Engineer: A tryptophan on one of the target's strands lies against the last residue of a 66-residue minibinder. The target is phosphoribosylaminoimidazole-succinocarboxamide synthase from Chloroflexus aurantiacus.

Target sequence: MELGYVLTEGKTKIVYAHPTDPDLAILYHKDGITAGDGARRSVIEGKGELAGQTTANVFRLLNRAGIATHFVDAPEPRLTVVRRCRMIPLEVVMRRLPAGSYLRRHPEAAGQRFDPPLVEFFLKDDARHDPQIAPQEIIAQGIATPAEVEQMTDTGRKVFVTLEAAWQQLDVTLVDLKIEFGRTAQGDLLVADVIDNDSWRIWPSGDPAQMLDKQVYRNAQVVDEALLADVRARYALVAELTGRWGAGS

Starting binder: SEEEEKELEALAERAEKMTIPELMKLIMALRARYEASGNKDKFLKKQIKTVGRVLALKEAQIGDDF

Folding the sequences together gives this model.
Amino acid sequence: MELGYVLTEGKTKIVYAHPTDPDLAILYHKDGITAGDGARRSVIEGKGELAGQTTANVFRLLNRAGIATHFVDAPEPRLTVVRRCRMIPLEVVMRRLPAGSYLRRHPEAAGQRFDPPLVEFFLKDDARHDPQIAPQEIIAQGIATPAEVEQMTDTGRKVFVTLEAAWQQLDVTLVDLKIEFGRTAQGDLLVADVIDNDSWRIWPSGDPAQMLDKQVYRNAQVVDEALLADVRARYALVAELTGRWGAGS
Amino acid sequence: SEEEEKELEALAERAEKMTIPELMKLIMALRARYEASGNKDKFLKKQIKTVGRVLALKEAQIGDDF
């Protein structure tokens, strides 16, 4: 597939303009994996294809569930055709169980279950290490309107429970999930960015010792070829498992 | 109590030797017992907090969330 000019480049993906349609963009999934705000960085050959496959499987599931997303097509494993968005500079995190930053802030909540899933917002600001931001402050800073914050909250929960149910069919617990939203030129608010094995915590049989997600890479004391092969195998399994969500339709 | 504090210290020492997945399984077991008590057993809650604090410190070494 032909690619337009580079719109942005990050550590794990490149966004290209679509070659012929100004309302579309193309995501190129890179082989990079990072942790610690980029302090730990590795290249896993083929990871980009696995991330692209997982992203496509997720967005197809969400679209079938009636959730508005930027996803249009996945013509090749590494490429995702999307509606072009101006990104809202927020990470929207949904949690069934405390982990990651929530557990660091609230160690007493360890083992708690959030019902409904907890929704948190983080400002995308590398200089401040993506600080948590309250809905009232999002509105006060003009980042999003009150209606958009409500929509991101409600849609975020719907995305979470949709994926949670799909994972549960495979006896996998969805612990938490990060998503992002964008606005199109037409004014649509869409689930955007990527949703892949870097975006969640997932535990086969509810067992954190069996985790399949990027936390394996974060937890390692030493980054060597054996670790990277193990991470790749887990990412390949996730791409295959999420592919099953389409097989029964 | 003084006996409870000694038990919490011993628990912290054991928890520091555990891996992150092992700590999470221990926390889930303690939480299940706490919930079975009707969320009323204050000593179990302190044990959860103790293990949760050790887990949080281990996770802080690689500190991003996603």

How do they meet?

Analyst: Every structure and binding effect here comes from computation, not measurement. The binder's helix 2 lies against target Trp203, Pro208 and Ala110, and helix 3 runs past target Leu103 and Pro107. The tail ends in binder Phe66, beside that tryptophan, Trp200. Each mutant is compared with the baseline, the best design so far.

Engineer: What does G52S do in helix 3?

Analyst: Predicted binding is slightly reduced. Glycine only grazes target Pro107 and Ala110, while serine hydrogen-bonds to the Pro107 backbone. Packing lost elsewhere, including binder Leu55 against target Leu103, may outweigh that bond.

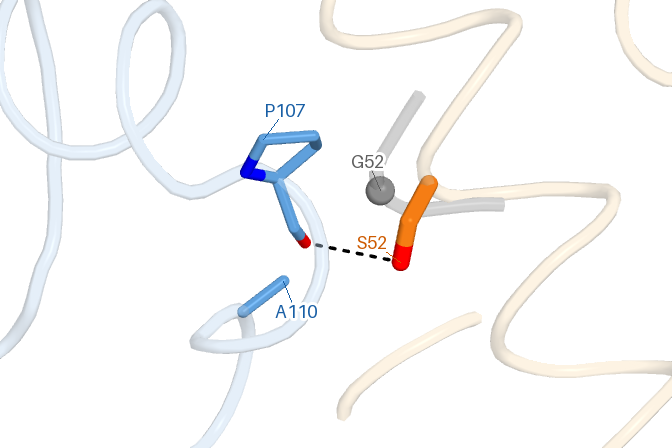
G52S beside Pro107 and Ala110, with the old side chain gray, the new one orange and target residues blue. Only one of the repeated predictions is pictured each time, with dashes for its possible hydrogen bonds; the discussion ignores those that don't recur across predictions.

Engineer: And F66Y, at the tail's tip?

Analyst: Predicted binding is essentially unchanged. Tyrosine keeps the ring's packing against target Val93, Lys178 and Trp200, and adds a hydrogen bond to target Asp176 with no evident benefit. Phenylalanine stays.

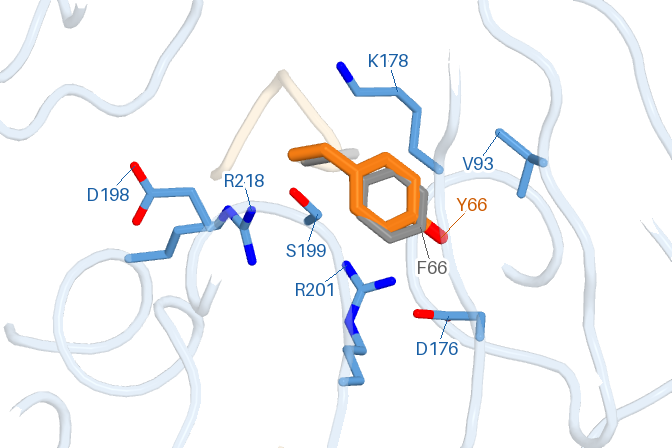
F66Y among target Val93, Asp176, Lys178 and Ser199.

Engineer: What about K25S in helix 2?

Analyst: The modelled interface is about as good as before, so lysine stays. Serine gives up a salt bridge to target Asp207 and most contact with Pro208, suggesting that the bridge is dispensable here.

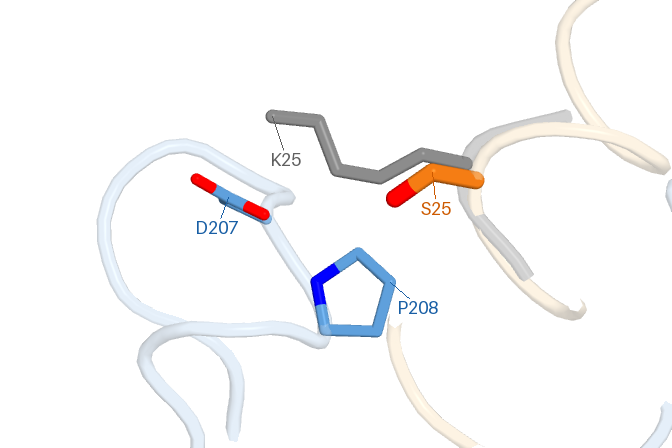
K25S near target Asp207 and Pro208.

Engineer: And P21A, a turn earlier?

Analyst: Expected affinity holds level, and the swap is not adopted. Alanine rests against target Ala209 as proline does, so either small nonpolar residue seems adequate in this baseline.

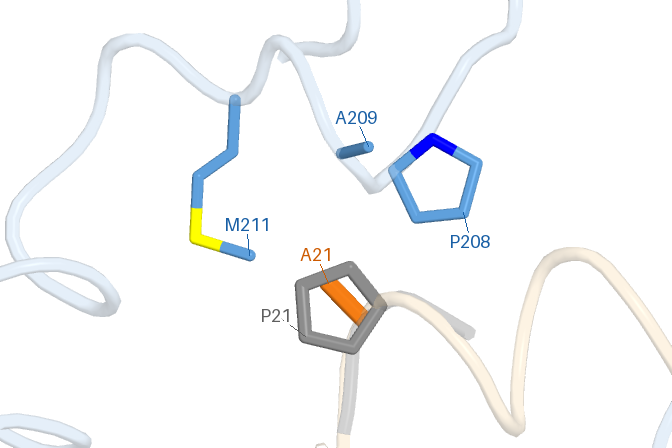
P21A beside target Pro208, Ala209 and Met211.

Engineer: How do M28T and R31H fare together in helix 2?

Analyst: They are predicted to weaken binding. In the baseline, binder Met28 touches target Pro208, and binder Arg31 hydrogen-bonds to the backbone of target Glu108 and Ala110. Shorter side chains may not reach, but the mutant cannot be placed reliably, and neither swap can be blamed alone.

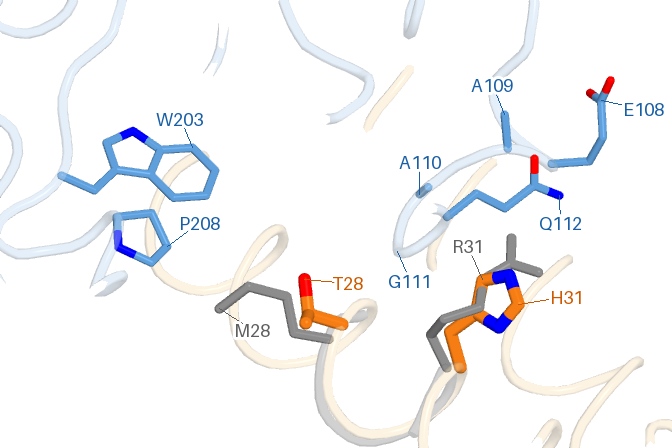
M28T and R31H with target Glu108, Ala110, Trp203 and Pro208.

Engineer: What does D64S do in the tail?

Analyst: It is predicted to strengthen binding greatly, and it joins the baseline. Aspartate forms a salt bridge with target Arg218 but sits near target Asp37, another negative charge. Serine instead lies against target Gly100, hydrogen-bonds to the Ser101 backbone, and uses its own backbone to bond with Arg201 and Arg218. Relief of repulsion and a reseated tail plausibly explain the gain.

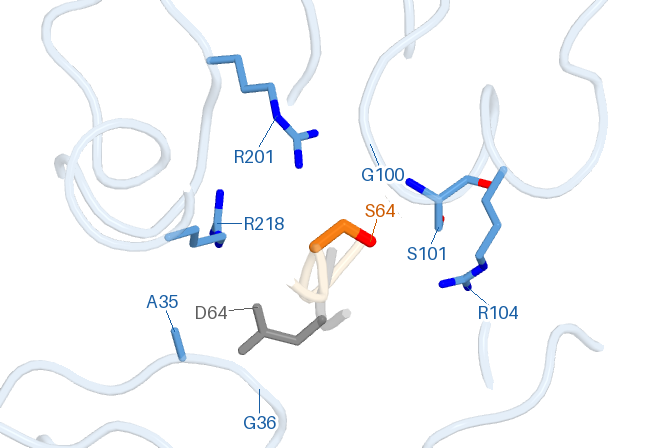
D64S among target Gly36, Gly100, Ser101, Arg201 and Arg218.

Engineer: Back in helix 2, what about K25Y?

Analyst: The modelled interface deteriorates sharply. Tyrosine replaces the salt bridge to target Asp207 with a hydrogen bond and adds contact with Ala209. Serine loses that bridge harmlessly, so the ring's bulk may be the trouble, though the contacts do not establish it.

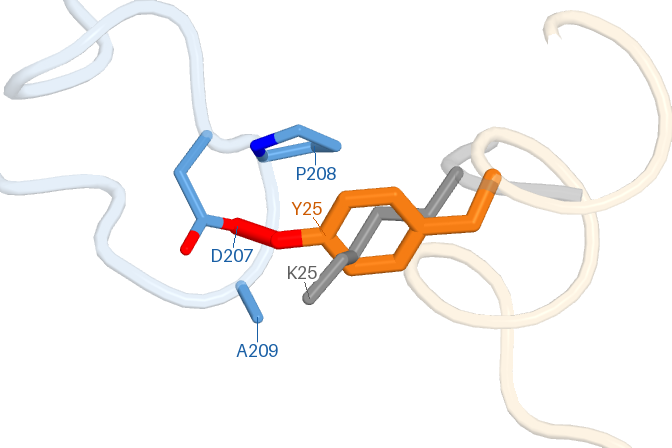
K25Y beside target Asp207, Pro208 and Ala209.

Engineer: And I62A in helix 3, paired with S64D?

Analyst: Predicted binding is greatly reduced. Alanine largely loses isoleucine's packing against target Arg218 and Asn219, while the restored aspartate again approaches target Asp37. The single swap at binder position 64 makes that charge a likely culprit, but this pair does not separate the effects.

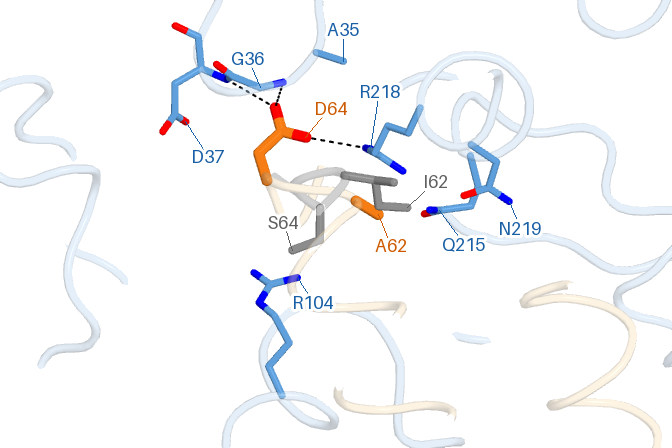
I62A and S64D near target Asp37, Arg218 and Asn219.

Engineer: What if S64D comes with A56M, in helix 3?

Analyst: That pair is expected to reduce affinity severely. Binder Ala56 normally touches target Pro107, and binder Ser64 bonds to the backbone of target Ser101. The mutant has no dependable placement, so methionine's own effect is unknown.

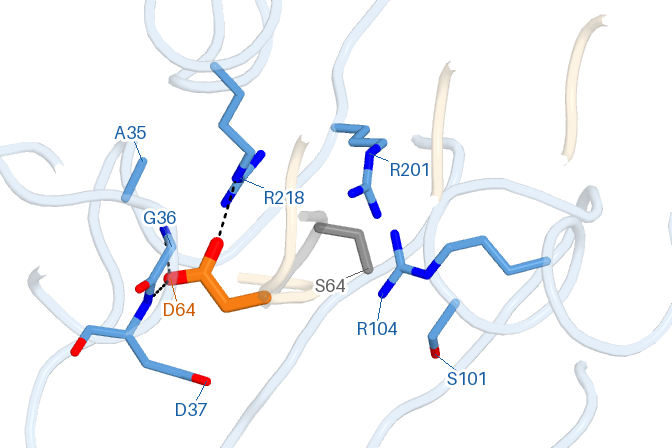
S64D with target Gly36, Asp37, Ser101 and Arg218.

Engineer: How does P21A fare on the Ser64 baseline?

Analyst: Predicted binding is probably reduced, so proline stays. Here proline touches target Pro208, Ala209 and Met211, and alanine misses Met211. Proline's broader footing in this baseline could explain why a previously neutral swap now seems costly.

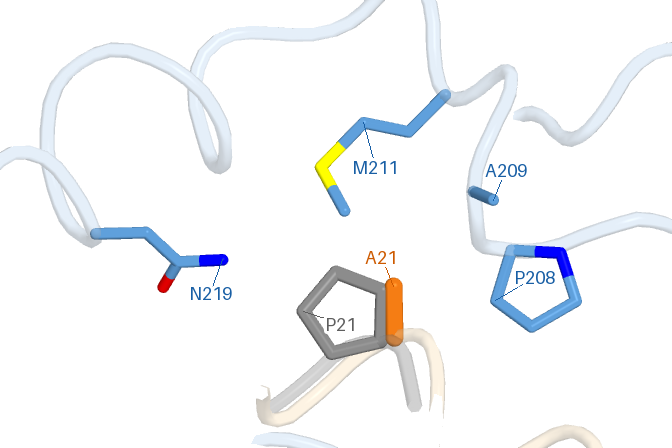
P21A near target Pro208, Ala209, Met211 and Asn219.

Engineer: What about Q61E, late in helix 3?

Analyst: It is predicted to boost binding slightly and is carried forward. Neither residue makes a lasting contact with the target, so the contacts do not explain the gain.

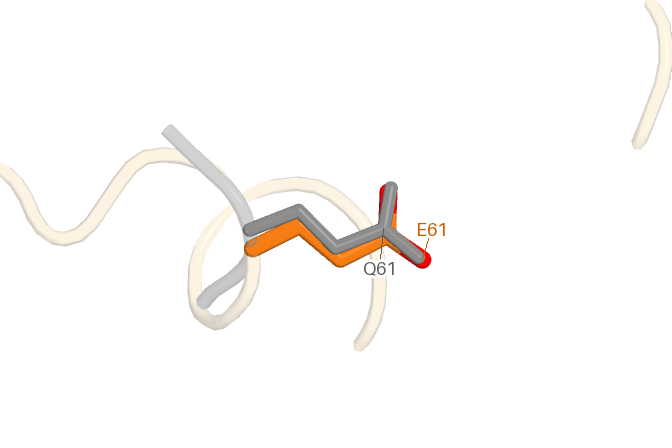
Q61E, with no target residue close enough to draw.

Engineer: And K25D in helix 2?

Analyst: This swap is predicted to diminish binding. Lysine's contacts with target Asp207 and Pro208 vanish, and binder Met24 loses target Trp203 and Pro208. An acid facing Asp207 may push this part of the helix away, which neutral serine would not.

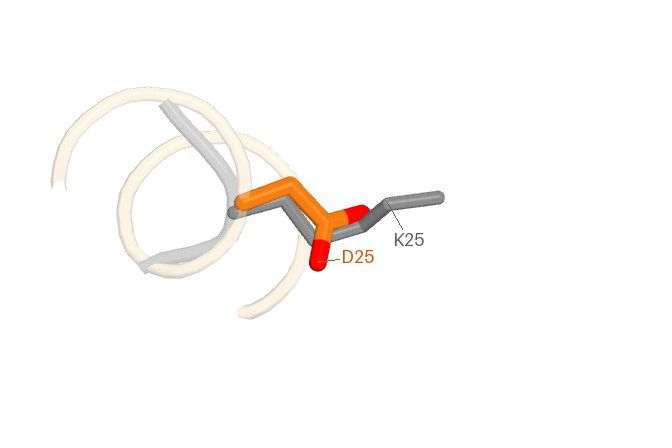
K25D with the old binder laid onto the new pose and no target residue near enough to draw.

Engineer: What does F66Q do at the tip?

Analyst: Expected affinity falls steeply. Glutamine leaves the pocket formed by target Val93, Lys178 and Trp200 for contacts with Phe122 and Asp130, and the binder shifts. Since tyrosine is tolerated, the pocket appears to need a ring's broad packing surface, which new hydrogen bonds do not replace.

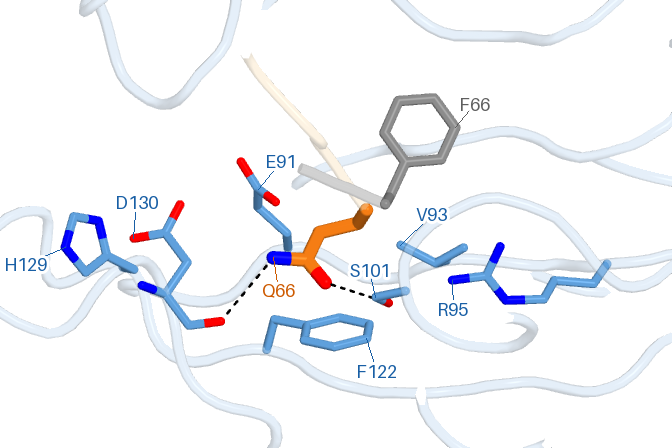
F66Q with target Val93, Arg95, Ser101, Phe122 and Asp130.

Engineer: How about M24Y in helix 2, together with S64D?

Analyst: The modelled interface deteriorates. Tyrosine keeps methionine's contacts with target Ala99, Trp203 and Pro208, adding Leu103 and a hydrogen bond to the Gly100 backbone. The aspartate, however, is back beside target Asp37, and may mask whatever tyrosine does alone.

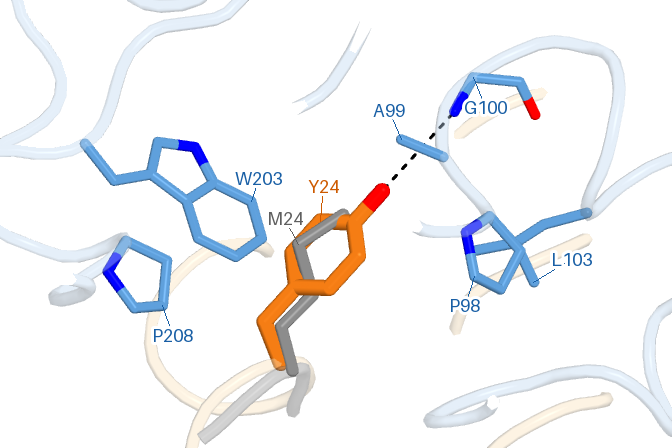
M24Y among target Ala99, Gly100, Leu103, Trp203 and Pro208.

Engineer: And I62K in helix 3?

Analyst: It is predicted to weaken binding greatly. Lysine keeps contact with target Asn219 and hydrogen-bonds to Gln221, but loses the packing against Arg218. A positive charge may be unwelcome beside that arginine.

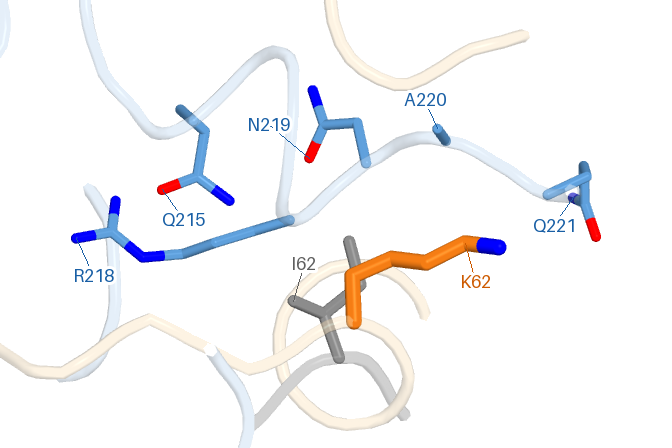
I62K near target Arg218, Asn219 and Gln221.

Engineer: What about I27A in helix 2 with I62A in helix 3?

Analyst: Predicted binding is greatly improved, and both swaps enter the baseline. Binder Ala27 still touches target Ala110, while binder Ala62 keeps target Arg218 and loses Asn219. Smaller side chains might let the helices settle better, but the contacts offer no clear explanation.

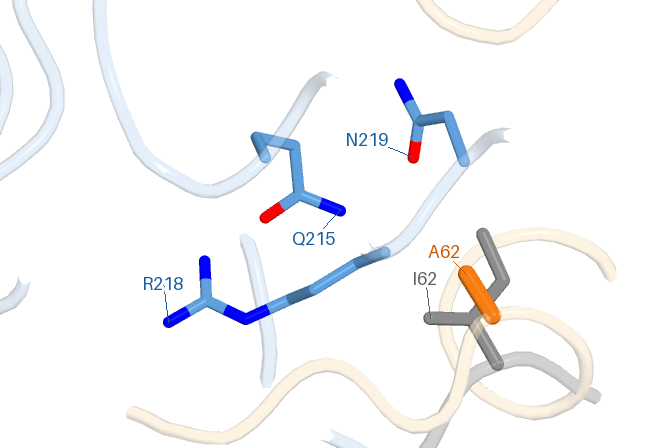
I62A beside target Gln215, Arg218 and Asn219.

Engineer: What happens with A62I, restoring that isoleucine?

Analyst: Predicted binding is about the same, so alanine stays. Both residues lie against target Arg218. Because undoing this swap costs little, the pair's gain most likely comes from I27A.

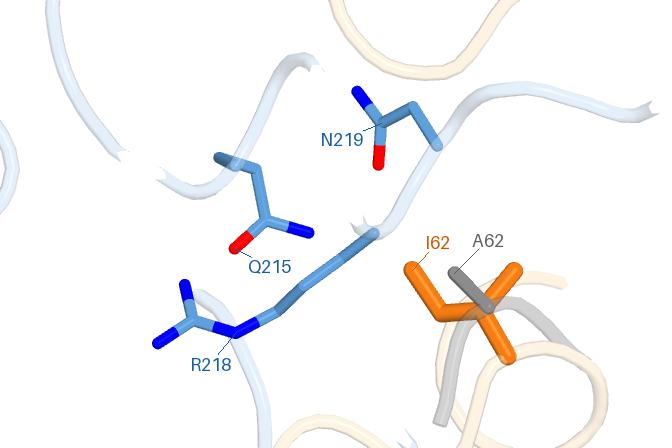
A62I beside target Gln215, Arg218 and Asn219.

Engineer: Which design comes out best overall?

Analyst: The one carrying I27A, Q61E, I62A and D64S. Its predicted binding is far better than the starting binder's, and its interface is modelled with confidence.

Final binder: SEEEEKELEALAERAEKMTIPELMKLAMALRARYEASGNKDKFLKKQIKTVGRVLALKEAEAGSDF

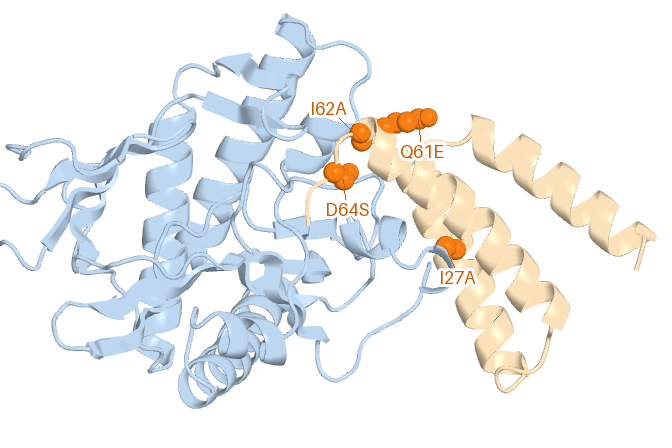
The final complex, with the target pale blue, the binder pale orange and side chains that differ from the start as orange spheres.

Engineer: So what does this target want from a binder?

Analyst: In the tail, the predictions favor an aromatic ring at binder position 66, against target Val93, Lys178 and Trp200, and a small neutral serine at 64. In helix 3, they accept nonpolar alanine or isoleucine at 62, and slightly prefer glutamate at 61 and glycine at 52.

In helix 2, they appear to favor alanine at 27, facing target Ala110, and probably proline at 21. Binder Met24 and Met28 cover target Trp203 and Pro208, while binder Arg31 bonds to the target's backbone, though their separate contributions are untested. Binder position 25 accepts lysine, or serine in the starting design.

The predictions favor avoiding aspartate at binder positions 25 and 64 and lysine at 62, each of which brings like charges together. They also disfavor tyrosine at 25, glutamine at 66, and threonine at 28 combined with histidine at 31.